Engineer: The target is a STAS domain-containing protein from Mycolicibacterium: MQEKNTAPIRFNSTHIGVRRALVDTSVISIQGQLCRPTTTSVWRTVEAELRRAPDSVALDLSDVTDIDAAGLSVLVSTAIRAGESDISFCLVGACEGAVGAALAQANLTDLFEIVPAATAP

The starting minibinder is: MEELRKEMLELAEEMMKLMADALRELIRRNKGRPDKKDREKLFELFEQALDVRDIMEDEEDEEELVEKFLEYFEAFVEFMEIFKKIMREEN

Predicted structure:
């Protein structure tokens, strides 16, 4: 019991939530850092949701405060894996902040469908 | 030194643009087509290129900058070779 109630995290700067909408949409929210080494947990969560073969997956990045090359790689891998499985994929809240800047610097912005946080599922 | 640095960084940016274009094409062509071959290496090379580019942008020593640029270029070349192989096998 006590082990299951341990609050996550020495690096408590990253939190991952999964929500499933009525139209078979999975929304994976990430708060804090999308960087090594936390990208391993993020990718595991994303891969599990893709294996469920929902109609669509959204990564909500509105509360991401920092992203590195591994984080960008996770985003790219997700887009390609979703496309191969015919799962619609978008990023939420990725036009601004650290994520928006990182995408622009890597010339990756146009690779993704990006939805403003105000219109997110 | 400043002119060489500027030219290397501009070339690295153009290579990144080409790799991003390749990734966009992969997504477009492979929609609904499950294919697991050789894609993991492509992603690894892209991540490697991103890591090296970040180092290059902050590197002030000319010899280290050249070494990082060569490392970046090697990743780019290998990325493009794998990308071309994937495209040939599909069509």

All structures and outcomes here are computed rather than measured.

How would you characterise the impact of the binder mutations Arg24Lys + Lys31Glu + Glu47Asp on the bound state?

Analyst: It is predicted to be greatly destabilised. In the starting binder, Arg24 on helix 1 hydrogen-bonds to the backbone of target Asn107, while Lys31 and helix 2's Glu47 form salt bridges with target Asp86 and Arg36, respectively. The mutant has no reliable pose, but reversing one charge and shortening two side chains could disrupt all three links.

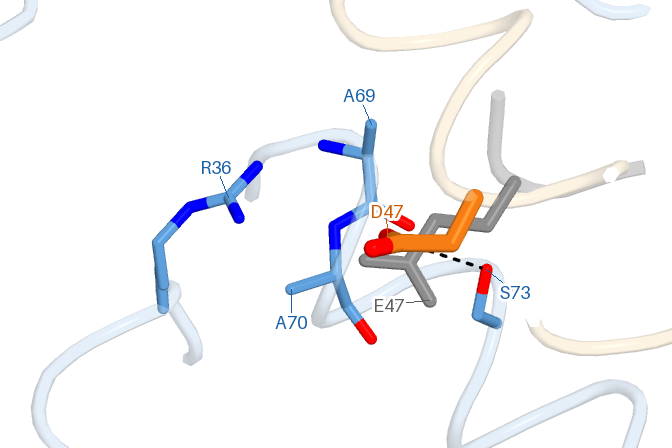
Glu47Asp beside target Arg36, Ala69, Ala70 and Ser73, with the old side chain gray, the new one orange and target residues blue. Here and below, any dashes link polar atoms that lie close in one sampled model; the text follows the consensus of the predictions, so the two can differ.

Engineer: Is Met16Thr + Arg24Lys neutral as far as binding goes?

Analyst: No, it's predicted to be highly detrimental. On helix 1, Met16 rests against target Ala106, and Arg24 against target Asp110 and Leu111. Threonine is shorter and less suited to a helix than methionine, which may matter, but no credible complex emerges and the two mutations cannot be separated.

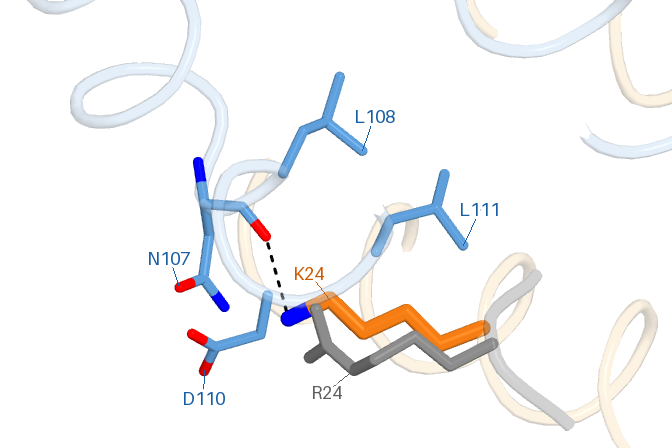
Arg24Lys with target Asn107, Leu108, Asp110 and Leu111.

Engineer: Does Asp35Ser + Arg39Lys + Glu47Gln weaken or strengthen the binder's grip?

Analyst: It sharply weakens the predicted grip, leaving the pose uncertain. Originally, Asp35 in the binder's loop grazes target Glu84, which forms a salt bridge with Arg39 on helix 2. Glutamine at 47 keeps glutamate's size but lacks the charge that attracts target Arg36, a possible contributor.

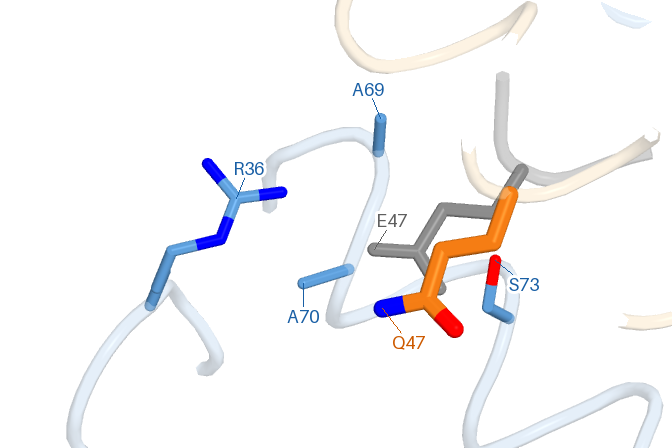
Glu47Gln with target Arg36, Ala69, Ala70 and Ser73.

Engineer: What do Lys31Arg + Met56Ile do to the bound state?

Analyst: They destabilise it in the model. Binder Arg31 keeps the bridge to target Asp86 and adds a hydrogen bond to the backbone of target Ile87. Position 56 on helix 2 has no lasting contact either way. Elsewhere, helix 2 gains packing on target Ser73 and Val76, while helix 1 loses it on Val76, Ala106 and Asn107, apparently a poor trade.

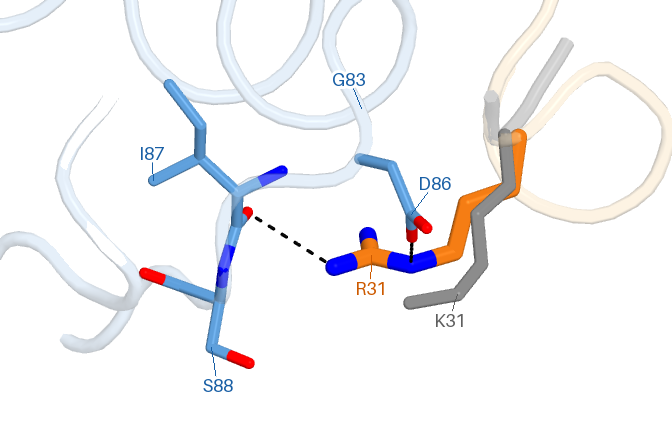
Lys31Arg with target Gly83, Asp86, Ile87 and Ser88.

Engineer: Is Arg24Met + Arg33Tyr + Glu47Val a neutral change?

Analyst: No, predicted binding suffers badly, with no dependable pose. Methionine cannot reproduce Arg24's hydrogen bond to target Asn107, and valine cannot pair with target Arg36. The binder's loop residue Arg33 bonds to target Glu84 backbone to backbone, so tyrosine's effect is harder to infer.

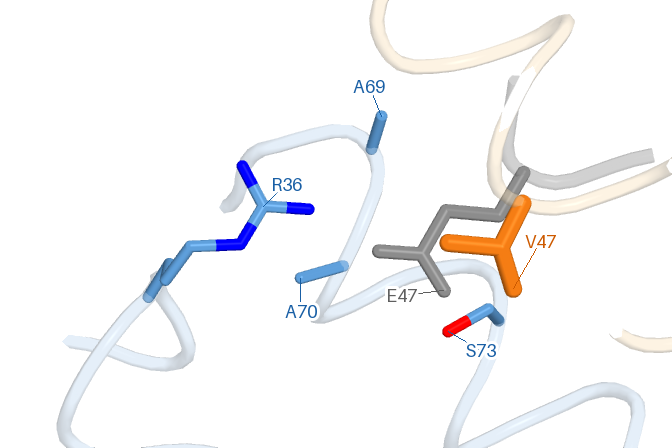
Glu47Val with target Arg36, Ala69, Ala70 and Ser73.

Engineer: Does Glu47Tyr + Leu50Ala tighten or loosen the grip?

Analyst: It loosens the computed grip greatly. These helix 2 neighbours originally cover target Ala69, with Leu50 also reaching target Leu72. The new placement is unresolved, but a bulky neutral ring would forfeit the bridge to target Arg36, and alanine would offer less hydrophobic surface.

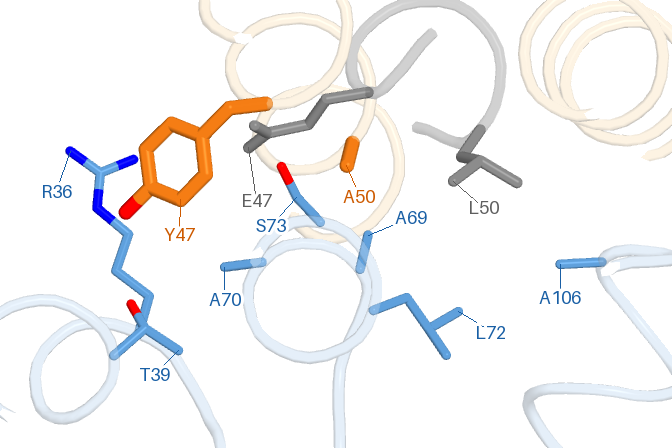
Glu47Tyr + Leu50Ala with target Arg36, Ala69, Leu72 and Ser73.

Engineer: How does Arg24Val + Lys31Arg affect the bound state?

Analyst: It is strongly destabilised in the prediction, and no trustworthy pose remains. Arginine at 31 could still pair with target Asp86. Valine at 24, however, is short, favours helices less and has no side-chain donor for target Asn107, which may contribute.

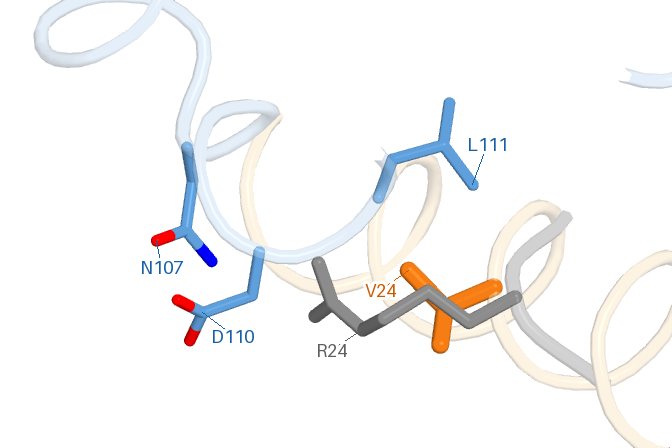
Arg24Val with target Asn107, Asp110 and Leu111.

Engineer: Is binding indifferent to Ala20Asn + Leu23Met?

Analyst: No, the expected loss is large. On helix 1, Ala20 sits against target Asn107 and Leu23 against target Val76. A larger polar residue and a more flexible hydrophobic one might spoil that fit, though the modelled complex is too uncertain to show how.

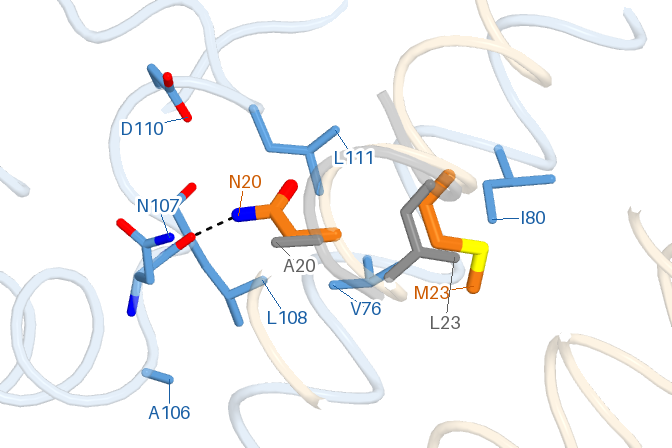
Ala20Asn + Leu23Met with target Val76, Asn107, Leu108 and Leu111.

Engineer: Is the grip weaker or stronger with Ala20Met + Phe43Leu + Phe46Tyr?

Analyst: Much weaker, by prediction, and without a settled pose. On helix 2, Phe43 lies against target Ser77 and Ile80, and Phe46 against target Leu108. Methionine might crowd position 20, leucine alters the packing, and tyrosine brings a hydroxyl to a greasy patch. The starting design remains the running best.

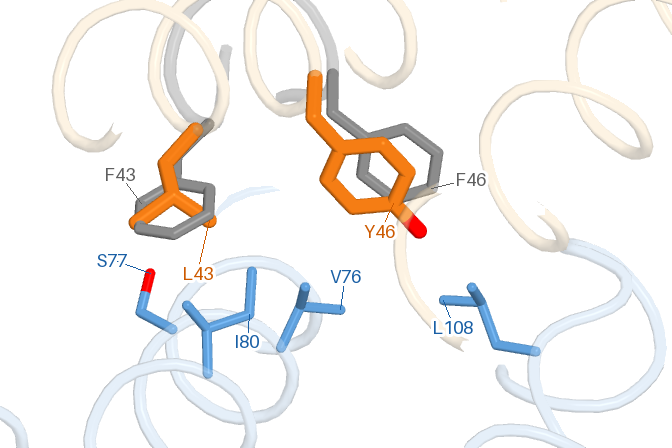
Phe43Leu + Phe46Tyr with target Val76, Ser77, Ile80 and Leu108.

Engineer: How would you characterise the bound state with Leu26Thr + Lys31Arg + Glu57Ile?

Analyst: It is predicted to be stabilised, so all three mutations enter the running best. Arg31 again engages target Asp86 and Ile87, while binder positions 26 and 57 make no persistent contact before or after. Binder Glu13 gains a backbone hydrogen bond with target Asn107, Arg24 moves its bond from target Asn107 to Asp110, and Phe43 replaces Leu23 against target Val76. Lys31Arg also appears in poorer designs, so it cannot simply take the credit.

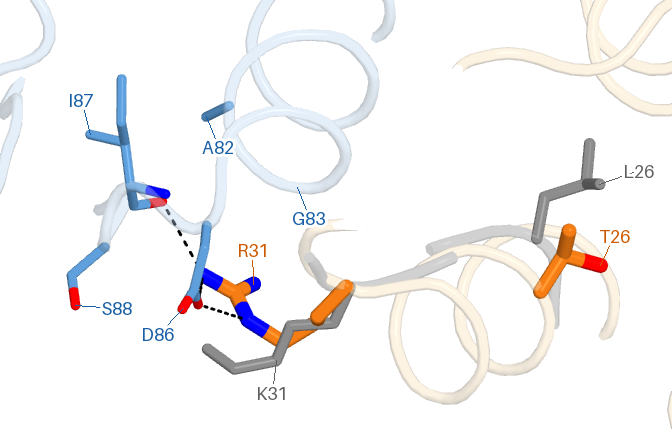
Lys31Arg + Leu26Thr with target Gly83, Asp86 and Ile87.

Engineer: On that background, is Glu13Asp + Arg39Lys + Asp51Glu neutral?

Analyst: No, it's computed to be detrimental. Binder position 13 keeps its bond to target Asn107, and 51 its salt bridge to target Arg36. Arg39 has no stable contact in the running best, and lysine only brushes target Glu84. The cost may be indirect: binder Arg31 loses target Ile87, and Phe43 loses target Val76 and Ser77.

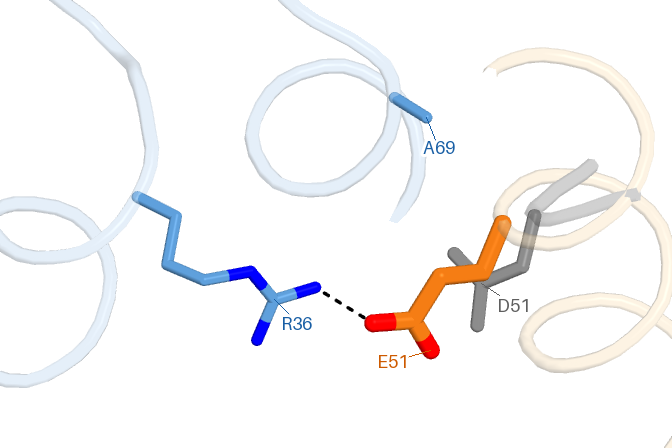
Asp51Glu with target Arg36 and Ala69.

Engineer: Does Phe43Ile + Asp51Glu weaken or strengthen the grip?

Analyst: Neither, the predicted grip is essentially unchanged, and the running best stays. Binder Ile43 holds target Ser77 and Ile80 but gives up Val76, while Glu51 keeps target Arg36 and adds Ala69. Helix 1 gains some packing and loses two hydrogen bonds, so the changes may cancel.

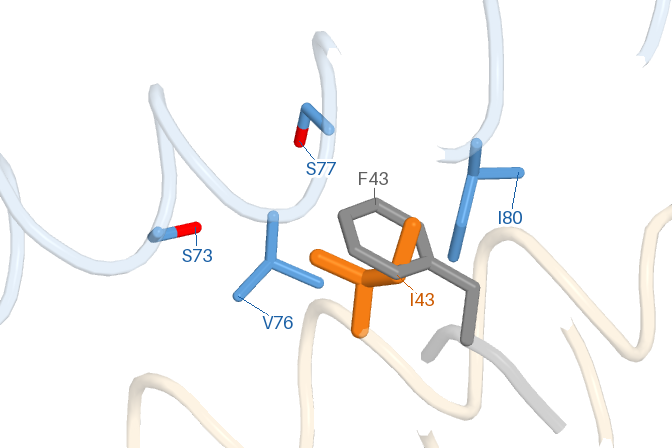
Phe43Ile with target Ser73, Val76, Ser77 and Ile80.

Engineer: What is the impact of Met8Ile + Arg53Met on the bound state?

Analyst: It is heavily destabilised in the model, with no convincing pose. Binder Met8 has no regular target partner, whereas Arg53 on helix 2 touches target Ala106 and hydrogen-bonds to the backbone of Gln105. Methionine cannot supply that bond, a plausible cause, although Met8Ile could also disturb helix 1.

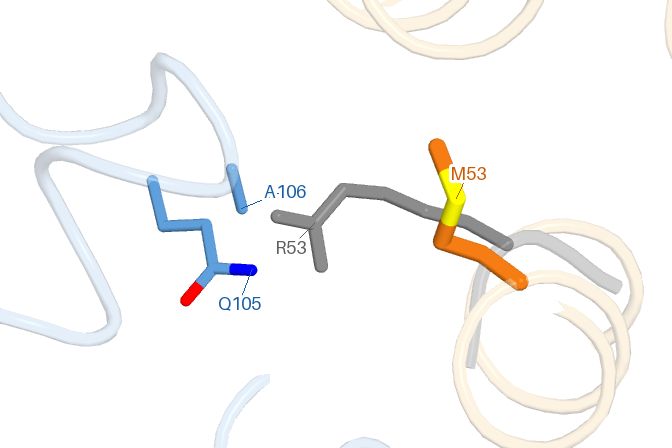
Arg53Met with target Gln105 and Ala106.

Engineer: Is Glu13Met + Asp54Asn neutral for binding?

Analyst: No, it's predicted to be very harmful. Binder Met13 keeps the backbone bond and adds packing on target Gln105 and Asn107, and position 54 still touches target Ala69, so local contacts don't explain it. Farther away, binder Arg31 loses target Asp86 and Ile87, and Ile27 loses target Ala79. Removing two negative charges may also matter.

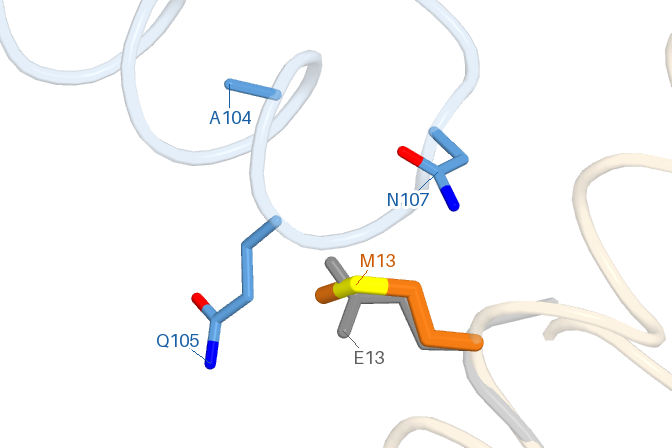
Glu13Met with target Ala104, Gln105 and Asn107.

Engineer: Does Phe43Ile + Phe46Leu loosen or tighten the grip?

Analyst: It tightens the predicted grip greatly, and both mutations join the running best. Binder Ile43 retains target Val76, Ser77 and Ile80, while Leu46 keeps target Val76 but releases Leu108. Binder Leu23, Ile27 and Arg39 gain packing on target Val76, Leu111 and Ile80, respectively, although hydrogen bonds to target Gly83, Ile87 and Asn107 disappear. Smaller aliphatic side chains may let both helices settle better. Since Phe43Ile brings no gain alongside Asp51Glu, Leu46 or the pairing probably matters.

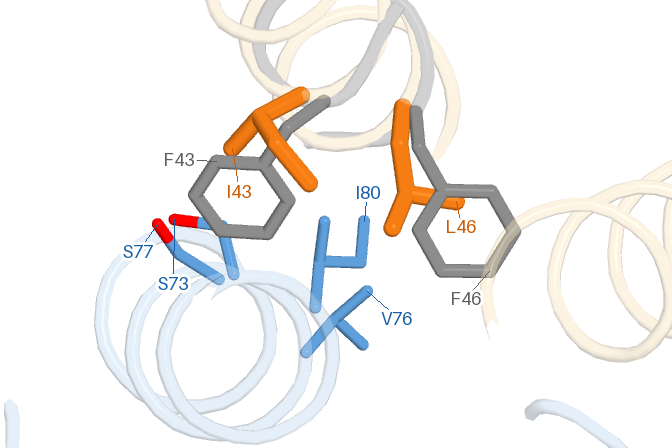
Phe43Ile + Phe46Leu with target Ser73, Val76, Ser77 and Ile80, the old binder laid onto the new pose.

Engineer: How does the bound state respond to Arg24Lys + Asn30Ala + Arg33Lys?

Analyst: It is stabilised in the prediction, and all three are carried forward. Binder Arg24 by now only skims target Asp110 and Leu111, whereas lysine rests against Asp110. Positions 30 and 33 previously lack steady partners; now Ala30 meets target Gly83 and Glu84, and Lys33 also meets Glu84. Small, helix-friendly alanine may allow a close approach. Arg24Lys features in two earlier losses, so its effect may depend on its companions, or on whether arginine is making a hydrogen bond.

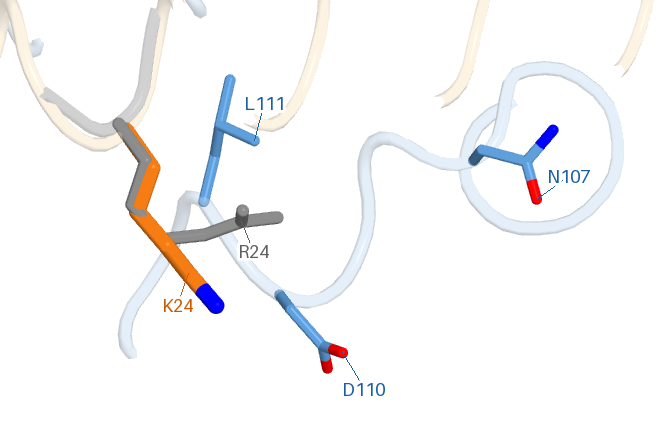
Arg24Lys with target Asn107, Asp110 and Leu111.

Engineer: Is Ile27Tyr + Pro34Ile + Ile57Lys a neutral change?

Analyst: No, it's detrimental to modelled binding. Binder Tyr27 keeps isoleucine's contacts with target Ala79, Ile80 and Leu111, but replacing the loop's Pro34 leaves only a glancing touch on target Glu84. Lys57 just reaches target Gln105. Binder Leu23 loses target Leu111, and Arg53 loses target Ala106, perhaps because the larger ring or a looser loop shifts the helices.

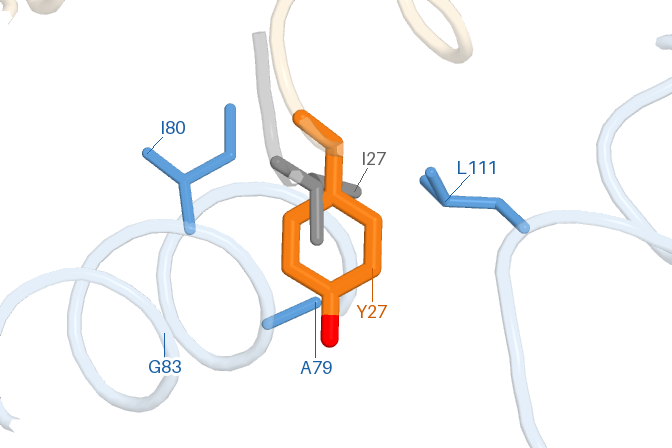
Ile27Tyr with target Ala79, Ile80, Gly83 and Leu111.

Engineer: Which design is best overall?

Analyst: The one carrying Arg24Lys + Leu26Thr + Asn30Ala + Lys31Arg + Arg33Lys + Phe43Ile + Phe46Leu + Glu57Ile. It has a confidently modelled interface and is predicted to bind far better than the start.

Its sequence is: MEELRKEMLELAEEMMKLMADALKETIRRARGKPDKKDREKLIELLEQALDVRDIMIDEEDEEELVEKFLEYFEAFVEFMEIFKKIMREEN

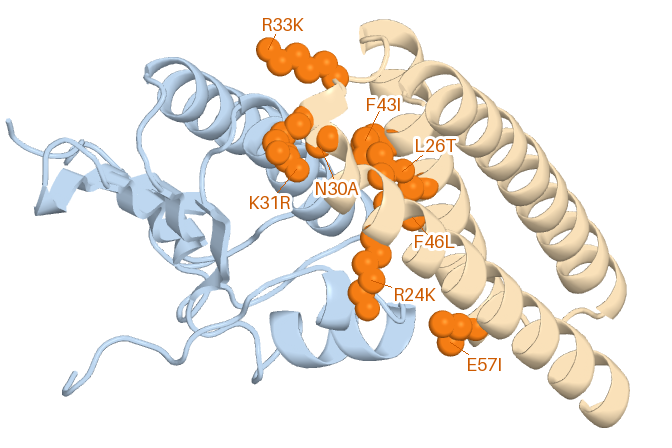
The whole final complex, with the target pale blue, the binder pale orange and side chains that differ from the start as orange spheres.

Engineer: What does this target want from a binder?

Analyst: The predictions favour an aliphatic centre: binder Leu23, Ile27, Ile43 and Leu46 over target Val76, Ala79, Ile80 and Leu111, with binder Leu50 on target Ala69 and Leu72. Around it, they favour acidic residues at binder 47 and 51 facing target Arg36, Arg53 bonding to the backbone of target Gln105, and Arg39 pairing with target Glu84. Binder Ala30, Lys33 and Pro34 also gather around that glutamate, while Met16, Lys17, Ala20 and Lys24 line target Ala106, Asn107 and Asp110.

They disfavour designs that replace binder Glu47 or Arg53, enlarge Ala20, shorten Met16 or Leu50, put a hydrophobic residue at 24, or introduce tyrosine at 27 or 46. Each of those mutations comes with others, so these cautions are inferences from combinations.